Case study of a minibinder against ribosomal protein uL5

The target was large ribosomal subunit protein uL5 from Alkaliphilus metalliredigens.

Target sequence: MARIKDKYRNEVAPAMMEKFGYKSVMQIPRLEKIIINMGLGQAKENQKELEIAVKELGIIAGQKPITTKAKKSVANFKVREGMAVGAKTTLRGEKMYEFADRLINIALPRVRDFRGVNPNSFDGRGNYALGVKEQLIFPEIEYDKVDKVRGMDIILVTTANSDEESRELLRLLGMPFTK

Starting binder sequence: SREEIKQELQRLLISMAARGGSDESLFSQILSLLRRSKDEEPYSFVADKVILWFSDDPEIMDRQLRRVENALKNS

Modelled complex:
Amino acid sequence: MARIKDKYRNEVAPAMMEKFGYKSVMQIPRLEKIIINMGLGQAKENQKELEIAVKELGIIAGQKPITTKAKKSVANFKVREGMAVGAKTTLRGEKMYEFADRLINIALPRVRDFRGVNPNSFDGRGNYALGVKEQLIFPEIEYDKVDKVRGMDIILVTTANSDEESRELLRLLGMPFTK
Amino acid sequence: SREEIKQELQRLLISMAARGGSDESLFSQILSLLRRSKDEEPYSFVADKVILWFSDDPEIMDRQLRRVENALKNS
């Protein structure tokens, strides 16, 4: 149902096969999952801010996130036992494709002074990491209701075996890499 | 160099996050790189990512964060 899933099937996969010479459709790289992390910043002990952040991530992702409290204090990194530290969700399947579409085609173009995303933020095995400074770039977030600007880290996990293949996959899906 | 160490740390952390955060071999490599850096800033960078990216498993997060802290104290 997602537009970007249709684009993958009809346009991206054929182009990938032609460029890299895959022997079967099963070899063509695809998105596997998207991991989204939202940090709590300096409001680590504010239960109201935690609830808002979790709600915002759930709205952005279309799926309820998991929150974690630290089990032990680690003073050097300002972590206290019982402190809420972040919210995370992992998207697969249809929700993954729907989120990728909104990220690439709606949210990223709304970034202030946007010049593209880093083409080199891969791990050597085709997985990609992207930082978002402001959750309000997502259309699901109502600007007038935002209590605080929150950042997110987004990890695009792919089935590619190399960064080159994954970069081309993401480029063909519409990822706006910098030149 | 310092920049090369940070780039490799980021690559290893992305790989760990993609695998769910429990790969002890990858985290041992991260700790080895941290000890070679001779600087506190890479430790804070790794700690921030452990807190943020492994927040869905408190036992893994707490264990890896403590290992980073212990490595810093012994540097």

All structures and binding effects were computed rather than measured, and may be mistaken.

Candidate 1. S44L/K49Q/I51V was predicted to be unfavorable for binding. Binder Lys49 had formed a salt bridge with target Asp153, which neutral glutamine gave up. Binder Ile51 had rested against target Val79 and Val85, whereas the shorter valine reached only Val85. These losses probably outweighed the new packing of Leu44 against target Phe77. The starting design remained the parent sequence.

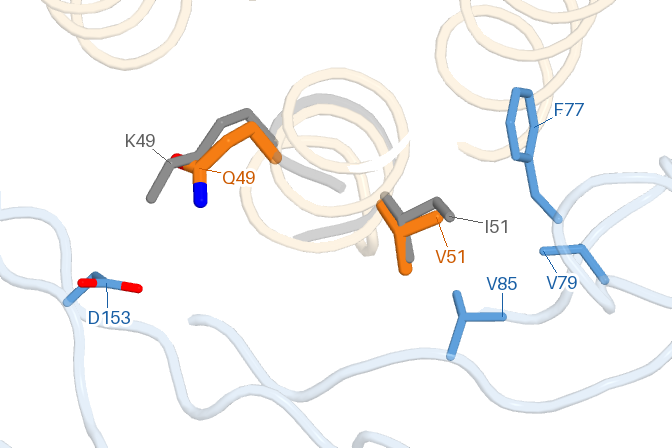
I51V and K49Q near target Val79, Val85 and Asp153, with old side chains gray, new ones orange and target residues blue. The close-ups each come from a single predicted structure, whose polar contacts are dashed; the discussion ignores those that don't recur across predictions.

Candidate 2. Next to the parent sequence, the S15A/A18G/W53Y/M61L variant was predicted to bind far worse. Alanine lacked the hydroxyl through which binder Ser15 had bonded to target Asp123, and Gly18 lost its predecessor's hold on target Lys33, Asn127 and Val157. Tyr53 still hydrogen-bonded to target Asp153 but missed the tryptophan's contacts with Ile155 and Lys88, while Leu61 left target Ala70 and Val85. No single edit could be blamed.

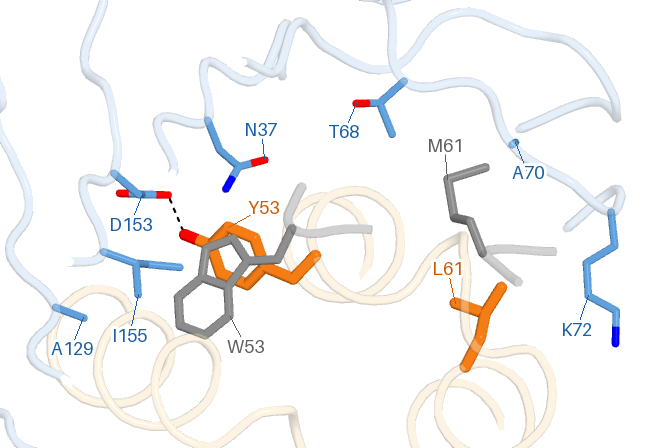
W53Y and M61L with target Asn37, Ala70, Asp153 and Ile155.

Candidate 3. Following M16L/L52M/S55A/D62Q, the modelled complex was more stable. Flexible Met52 kept the leucine's contacts with target Asn37 and Asp153 and added Met38, Gly39 and Met152. Binder Asp62 had only grazed target Lys72, but the longer glutamine lay along Ala70 to Lys72 and hydrogen-bonded to the backbone of Lys71 and Lys72. Ala55 kept a backbone bond to target Thr68 and added packing against Gly86; binder position 16 made no lasting contact either way. Met52 and Gln62 seemed the likeliest contributors, though neither was tested alone. All four edits entered the parent sequence.

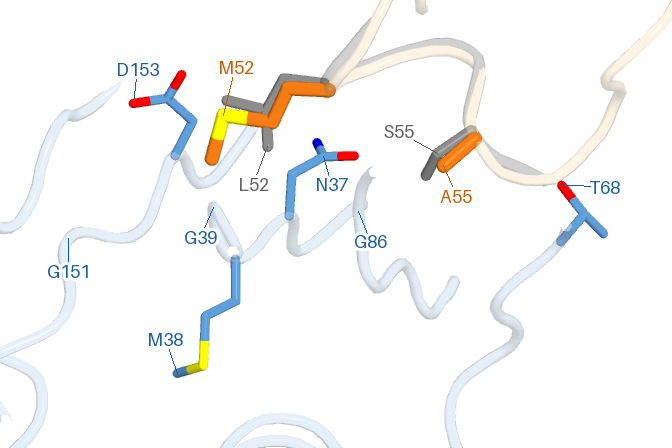
L52M and S55A with target Asn37, Met38, Gly39, Thr68 and Gly86.

Candidate 4. For R11K/M61L/R66Q, the prediction was little change in binding. Lys11 lay against target Asp123 as arginine had, preserving the positive charge, and Leu61 matched methionine's contact with target Val85. Binder position 66 stayed at the fringe of the interface. The exchanges appeared tolerable, but were not kept.

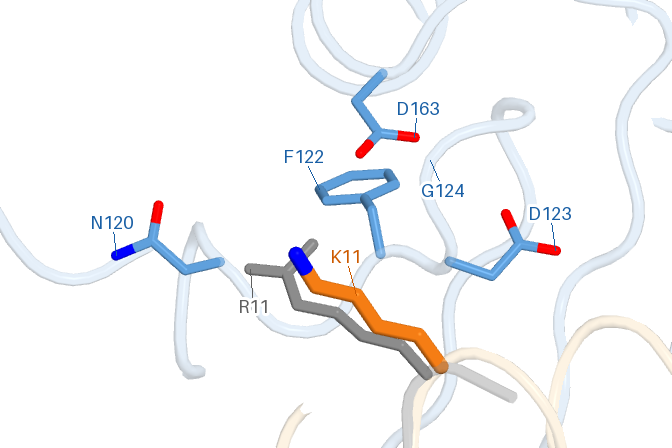
R11K with target Phe122, Asp123 and Asp163.

Candidate 5. The A47Q/D56E/L65W/L72Q mutant was expected to bind far less avidly than the parent sequence. Binder Leu65 had fitted among target Val74, Phe77 and Val79; tryptophan, perhaps too bulky for that hydrophobic patch, met Asn76 instead, and the binder shifted. Gln72 lost target Phe77, and Glu56 lost the salt bridge to target Lys88. A new hydrogen bond from Gln47 to the target's Phe77 backbone evidently did not compensate.

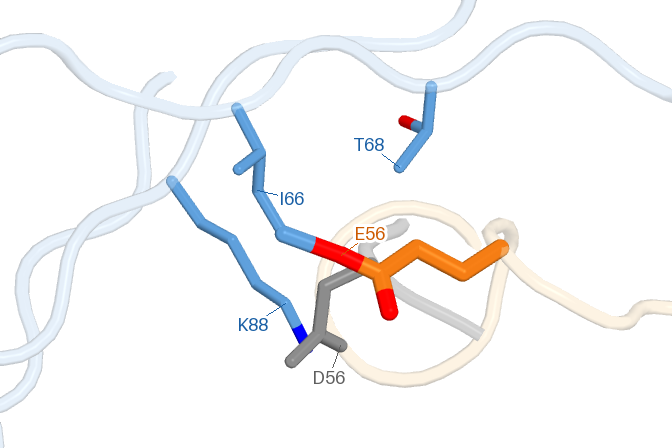
D56E with target Ile66, Thr68 and Lys88.

Candidate 6. I14R/S15R/D56T/P58E was computed to be strongly unfavorable for binding. No reliable bound arrangement emerged, so only the former contacts offered clues. Long, charged arginines replaced Ile14, which had packed against target Asp123, Asn127 and Ala129, and the compact Ser15. Threonine removed the charge paired with target Lys88, and glutamate replaced a proline lying against target Thr68 and Lys71.

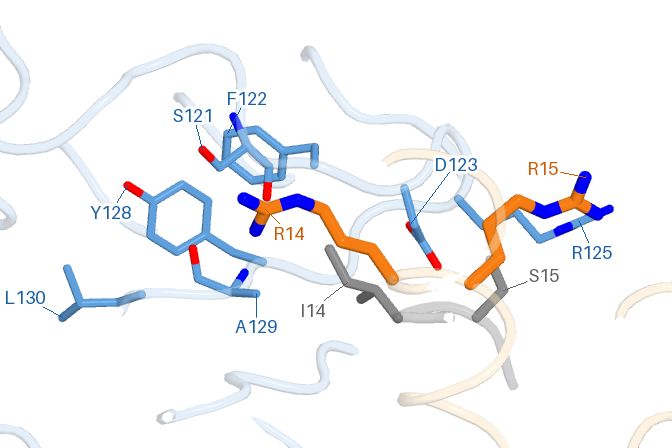
I14R and S15R laid onto the parent's pose, with target Asp123, Arg125 and Ala129.

Candidate 7. Compared with the parent sequence, the R19Q/A47V/E59A/Q62M variant bound far worse in the prediction. Met62 could not reproduce glutamine's hydrogen bonds to the target backbone, and Ala59 dropped a salt bridge to target Lys71. Val47 still met target Phe77, but binder Leu65 lost both that ring and target Val79. Any relief from removing binder Arg19 beside the like-charged target Arg125 was apparently outweighed.

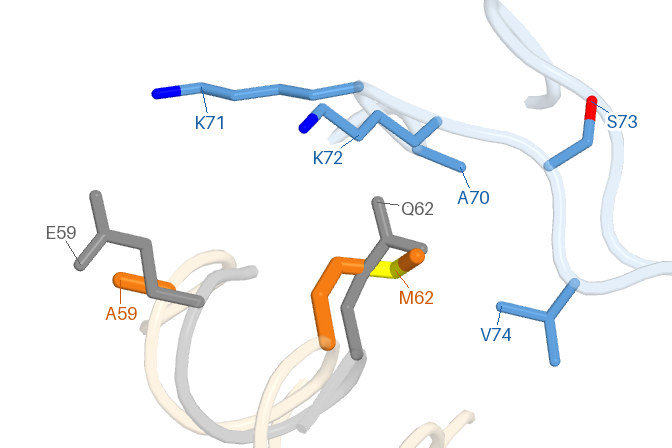
Q62M and E59A with target Ala70, Lys71 and Lys72.

Candidate 8. After R11Y/I14Y/S15W/M52L, the complex was predicted to be much less stable. The binder could not be placed with confidence. Three aromatic rings replaced residues that had all touched target Asp123, which suggested crowding. Leucine at binder position 52 had been accommodated in the starting design, making that reversion an unlikely sole cause.

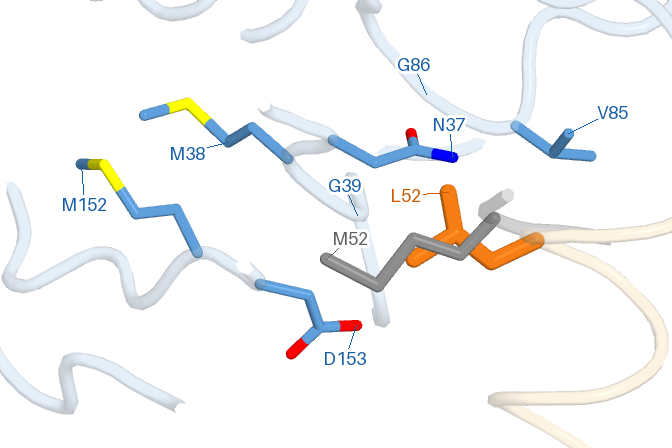
M52L with target Asn37, Met38, Met152 and Asp153.

Candidate 9. The forecast for S15W/L26Q/P58Q/E69L was much weaker binding. The new contacts were too uncertain to interpret. Binder Ser15 had hydrogen-bonded to target Asp123, and Glu69 to the backbone of target Asn76, so their hydrophobic replacements plausibly suited these polar sites poorly. Pro58 had lain against target Thr68 and Lys71, while Leu26 had only skimmed target Arg125.

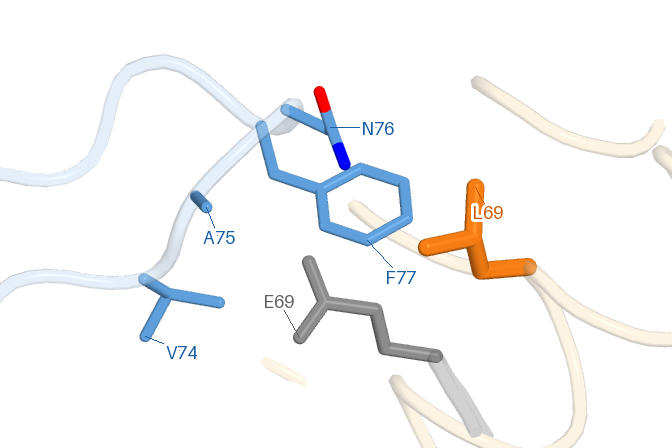
E69L with target Val74, Asn76 and Phe77.

Candidate 10. The L26G/D56E/E59R mutant was expected to hold the target far less tightly than the parent sequence did. Charge reversal at binder position 59 ended the salt bridge to target Lys71, although Glu56 this time kept its bridge to target Lys88. Binder Ser15, Met52 and Gln62 also lost contacts. Glycine may have loosened the second helix, since Leu26 itself had scarcely reached the target.

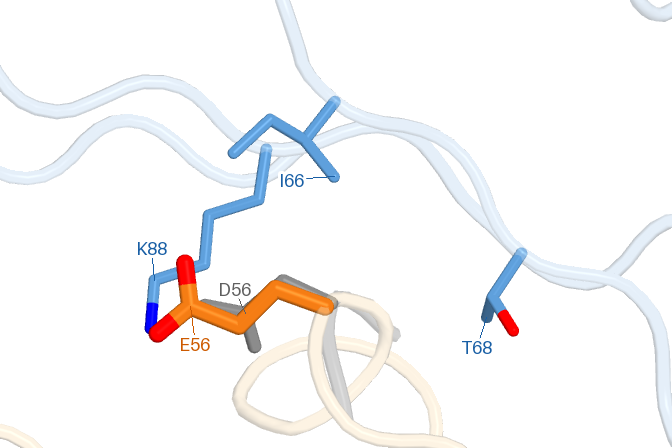
D56E beside target Ile66, Thr68 and Lys88.

Candidate 11. R11Y/Y43H/R66H was predicted to be highly unfavorable for binding. No dependable model of the complex resulted. Tyr11 removed a positive charge beside target Asp123, one that the tolerated lysine had preserved. Binder Tyr43 and Arg66 had made only glancing contacts, so position 11 was the natural suspect, though effects on the fold remained possible.

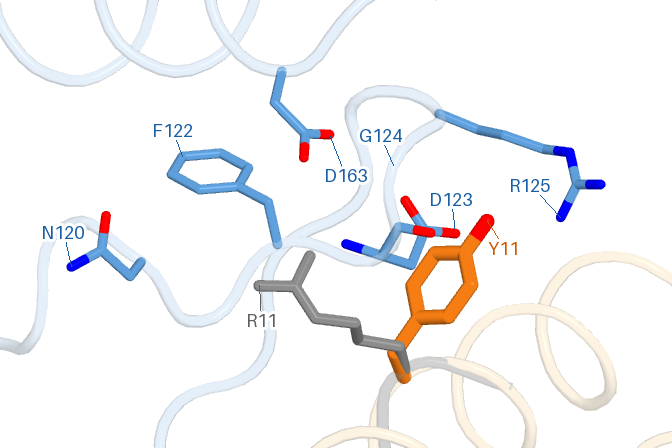
R11Y laid onto the parent's pose, with target Phe122, Asp123 and Asp163.

Candidate 12. Relative to the parent sequence, the I51M/M52T/W53Y/E69D variant was computed to bind worse. Short, branched Thr52 retained only target Met38 from methionine's broad footprint, and Tyr53 lacked the hydrogen bond to target Asp153. Met51 preserved packing against target Val79 and Val85, and Asp69 still bonded to target Asn76, which pointed toward binder positions 52 and 53.

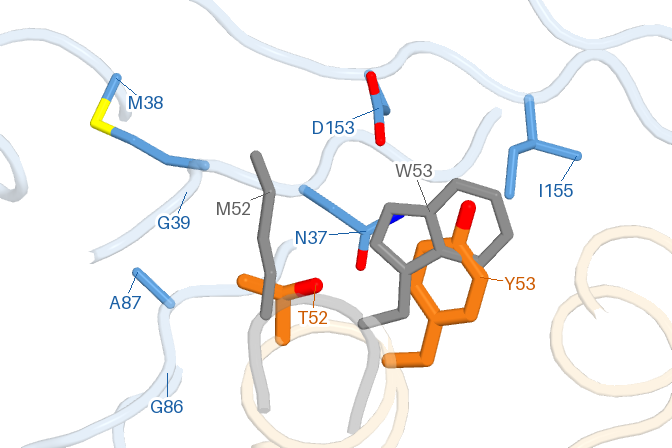
M52T and W53Y with target Asn37, Met38, Asp153 and Ile155.

Candidate 13. With Q10S/A17L/R19Y/D56N, the modelled complex was much less stable. Asn56 kept aspartate's packing against target Ile66 and Lys88 but had no charge for the salt bridge, and the bridge between binder Glu59 and target Lys71 also disappeared. Ser10 gave up only a faint contact. New packing, of Leu17 against target Ile35 and Ile155 and of Tyr19 against target Arg125, apparently could not make up the difference.

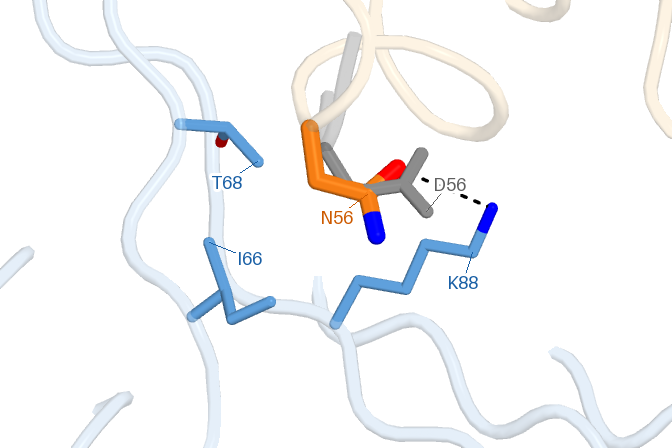
D56N with target Ile66, Thr68 and Lys88.

Candidate 14. In brief, the prediction for I14Y/M52Y/R66Y was far worse binding. Tyr14 traded target Asp123 and Asn127 for Asp153 and Ile155. Tyr52 bonded to the backbone of target Leu40 and Gly41 but left Met38, Met152 and Asp153, while Tyr66 found no stable partner. Binder Ala18 lost target Lys33 and Val157, suggesting that the rings gained their hydrogen bonds at the expense of the existing fit.

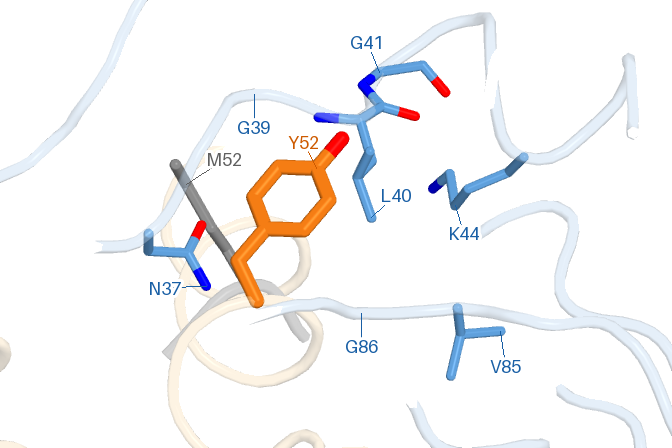
M52Y with target Asn37, Gly39, Leu40 and Gly41.

Candidate 15. The A17V/L26A/E59Q/Q62M mutant was expected to bind less avidly than the parent sequence. As in candidate 7, Met62 offered packing without hydrogen bonds to the target backbone, and a neutral residue 59 could not form the salt bridge with target Lys71. Binder positions 17 and 26 had little contact before or after, although Ser15 lost its bond to target Asp123.

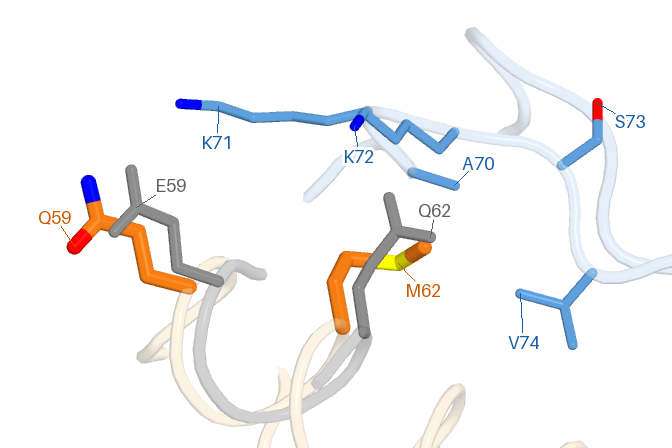
Q62M and E59Q with target Ala70, Lys71 and Lys72.

Candidate 16. I51W/W53H/P58Y/M61F was modelled as very unfavorable for binding. The binder found no convincing placement. Its Ile51 and Met61 had both rested on target Val85, where two aromatic rings may have been too much, and Tyr58 added further bulk. Histidine was probably too small to span target Asn37, Asp153 and Ile155 as Trp53 had.

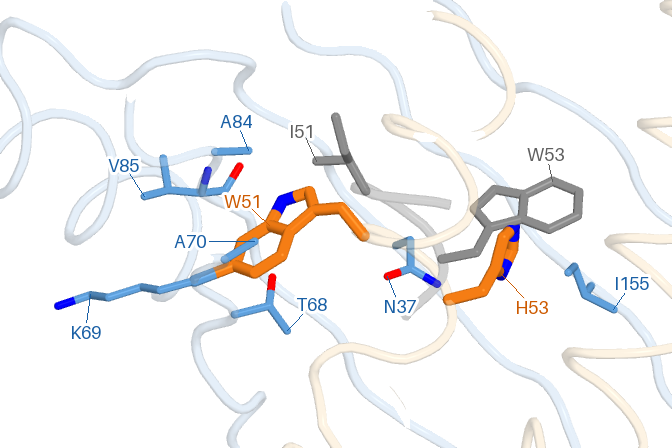
W53H and I51W with target Asn37, Val85 and Ile155.

Candidate 17. Next to the parent sequence, the S44Q/I51K/P58A variant was predicted to bind better. Lys51 preserved isoleucine's packing against target Val79 and Val85 and added a hydrogen bond to the Phe77 backbone, a double role suited to a hydrocarbon stem with an amino tip. Gln44 settled against target Phe77, which serine had only brushed. Ala58 kept target Thr68 but lost Lys71, as did binder Glu59, whose salt bridge therefore seemed dispensable. All three edits were carried forward, with their separate contributions unresolved.

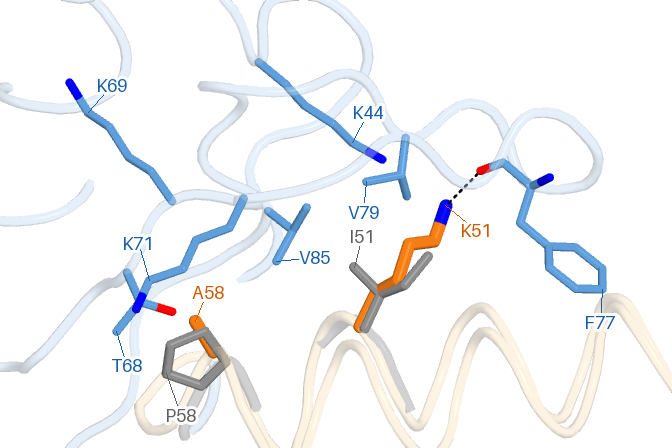
I51K and P58A with target Thr68, Lys71, Phe77, Val79 and Val85.

Candidate 18. Following A18N/E69V/L72M, the complex was predicted to be far less stable than that of the new parent sequence. Its geometry was uncertain. Binder Ala18 had sat against target Val157 with its backbone bonded to Lys33, perhaps leaving no room for asparagine. Valine could not supply Glu69's hydrogen bonds to the backbone of target Ala75 and Asn76. Met72 was a milder exchange for the leucine on target Phe77.

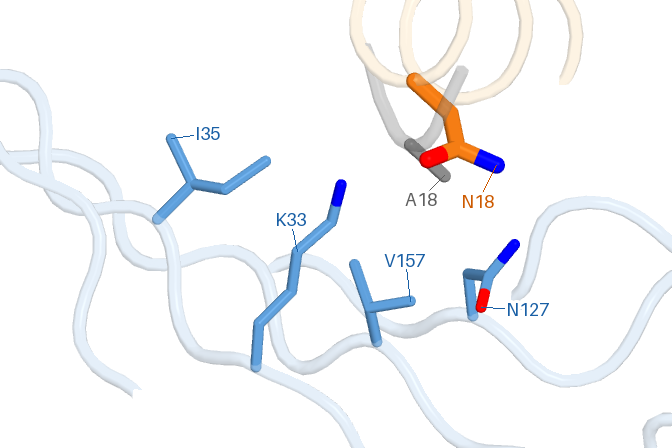
A18N with target Lys33, Ile35, Asn127 and Val157.

The best design was candidate 17, which combined M16L/L52M/S55A/D62Q with S44Q/I51K/P58A. It was predicted to bind far better than the starting design, through a confidently modelled interface.

Final binder sequence: SREEIKQELQRLLISLAARGGSDESLFSQILSLLRRSKDEEPYQFVADKVKMWFADDAEIMQRQLRRVENALKNS

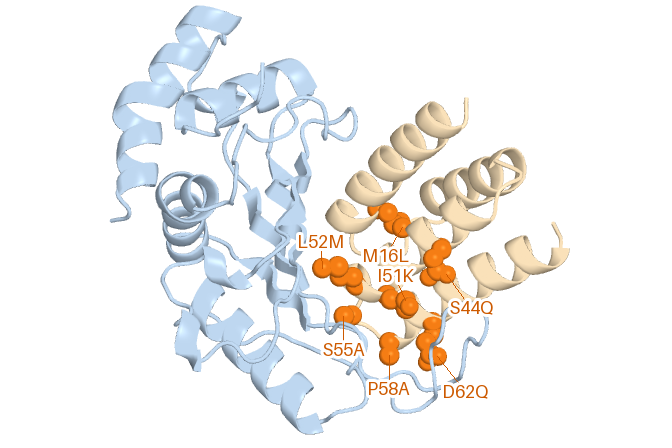
The whole final complex, with the target pale blue, the binder pale orange and side chains that differ from the start as orange spheres.

Because edits always came in groups, the preferences at individual positions remained inferences. On the binder's first helix, the predictions favored a positive residue at 11, isoleucine at 14 and a small hydrogen-bonding serine at 15, all around target Asp123, with alanine at 18 against target Val157. In the center they favored Lys49, flexible Met52 and broad Trp53 around target Asp153, followed by small Ala55 at target Thr68 and negative Asp56 opposite target Lys88.

Along the target stretch from Ala70 to Val79, the predictions favored packing combined with hydrogen bonds to the backbone. Binder Gln44, Ala47, Leu65, Val68 and Leu72 surrounded target Phe77, while the long, polar-tipped binder residues Lys51, Gln62 and Glu69 reached the target's main chain. The predictions disfavored candidates that introduced aromatic bulk at binder positions 11, 14, 15, 51, 52 or 65, shrank Trp53, replaced Asp56, or made positions 62 or 69 nonpolar.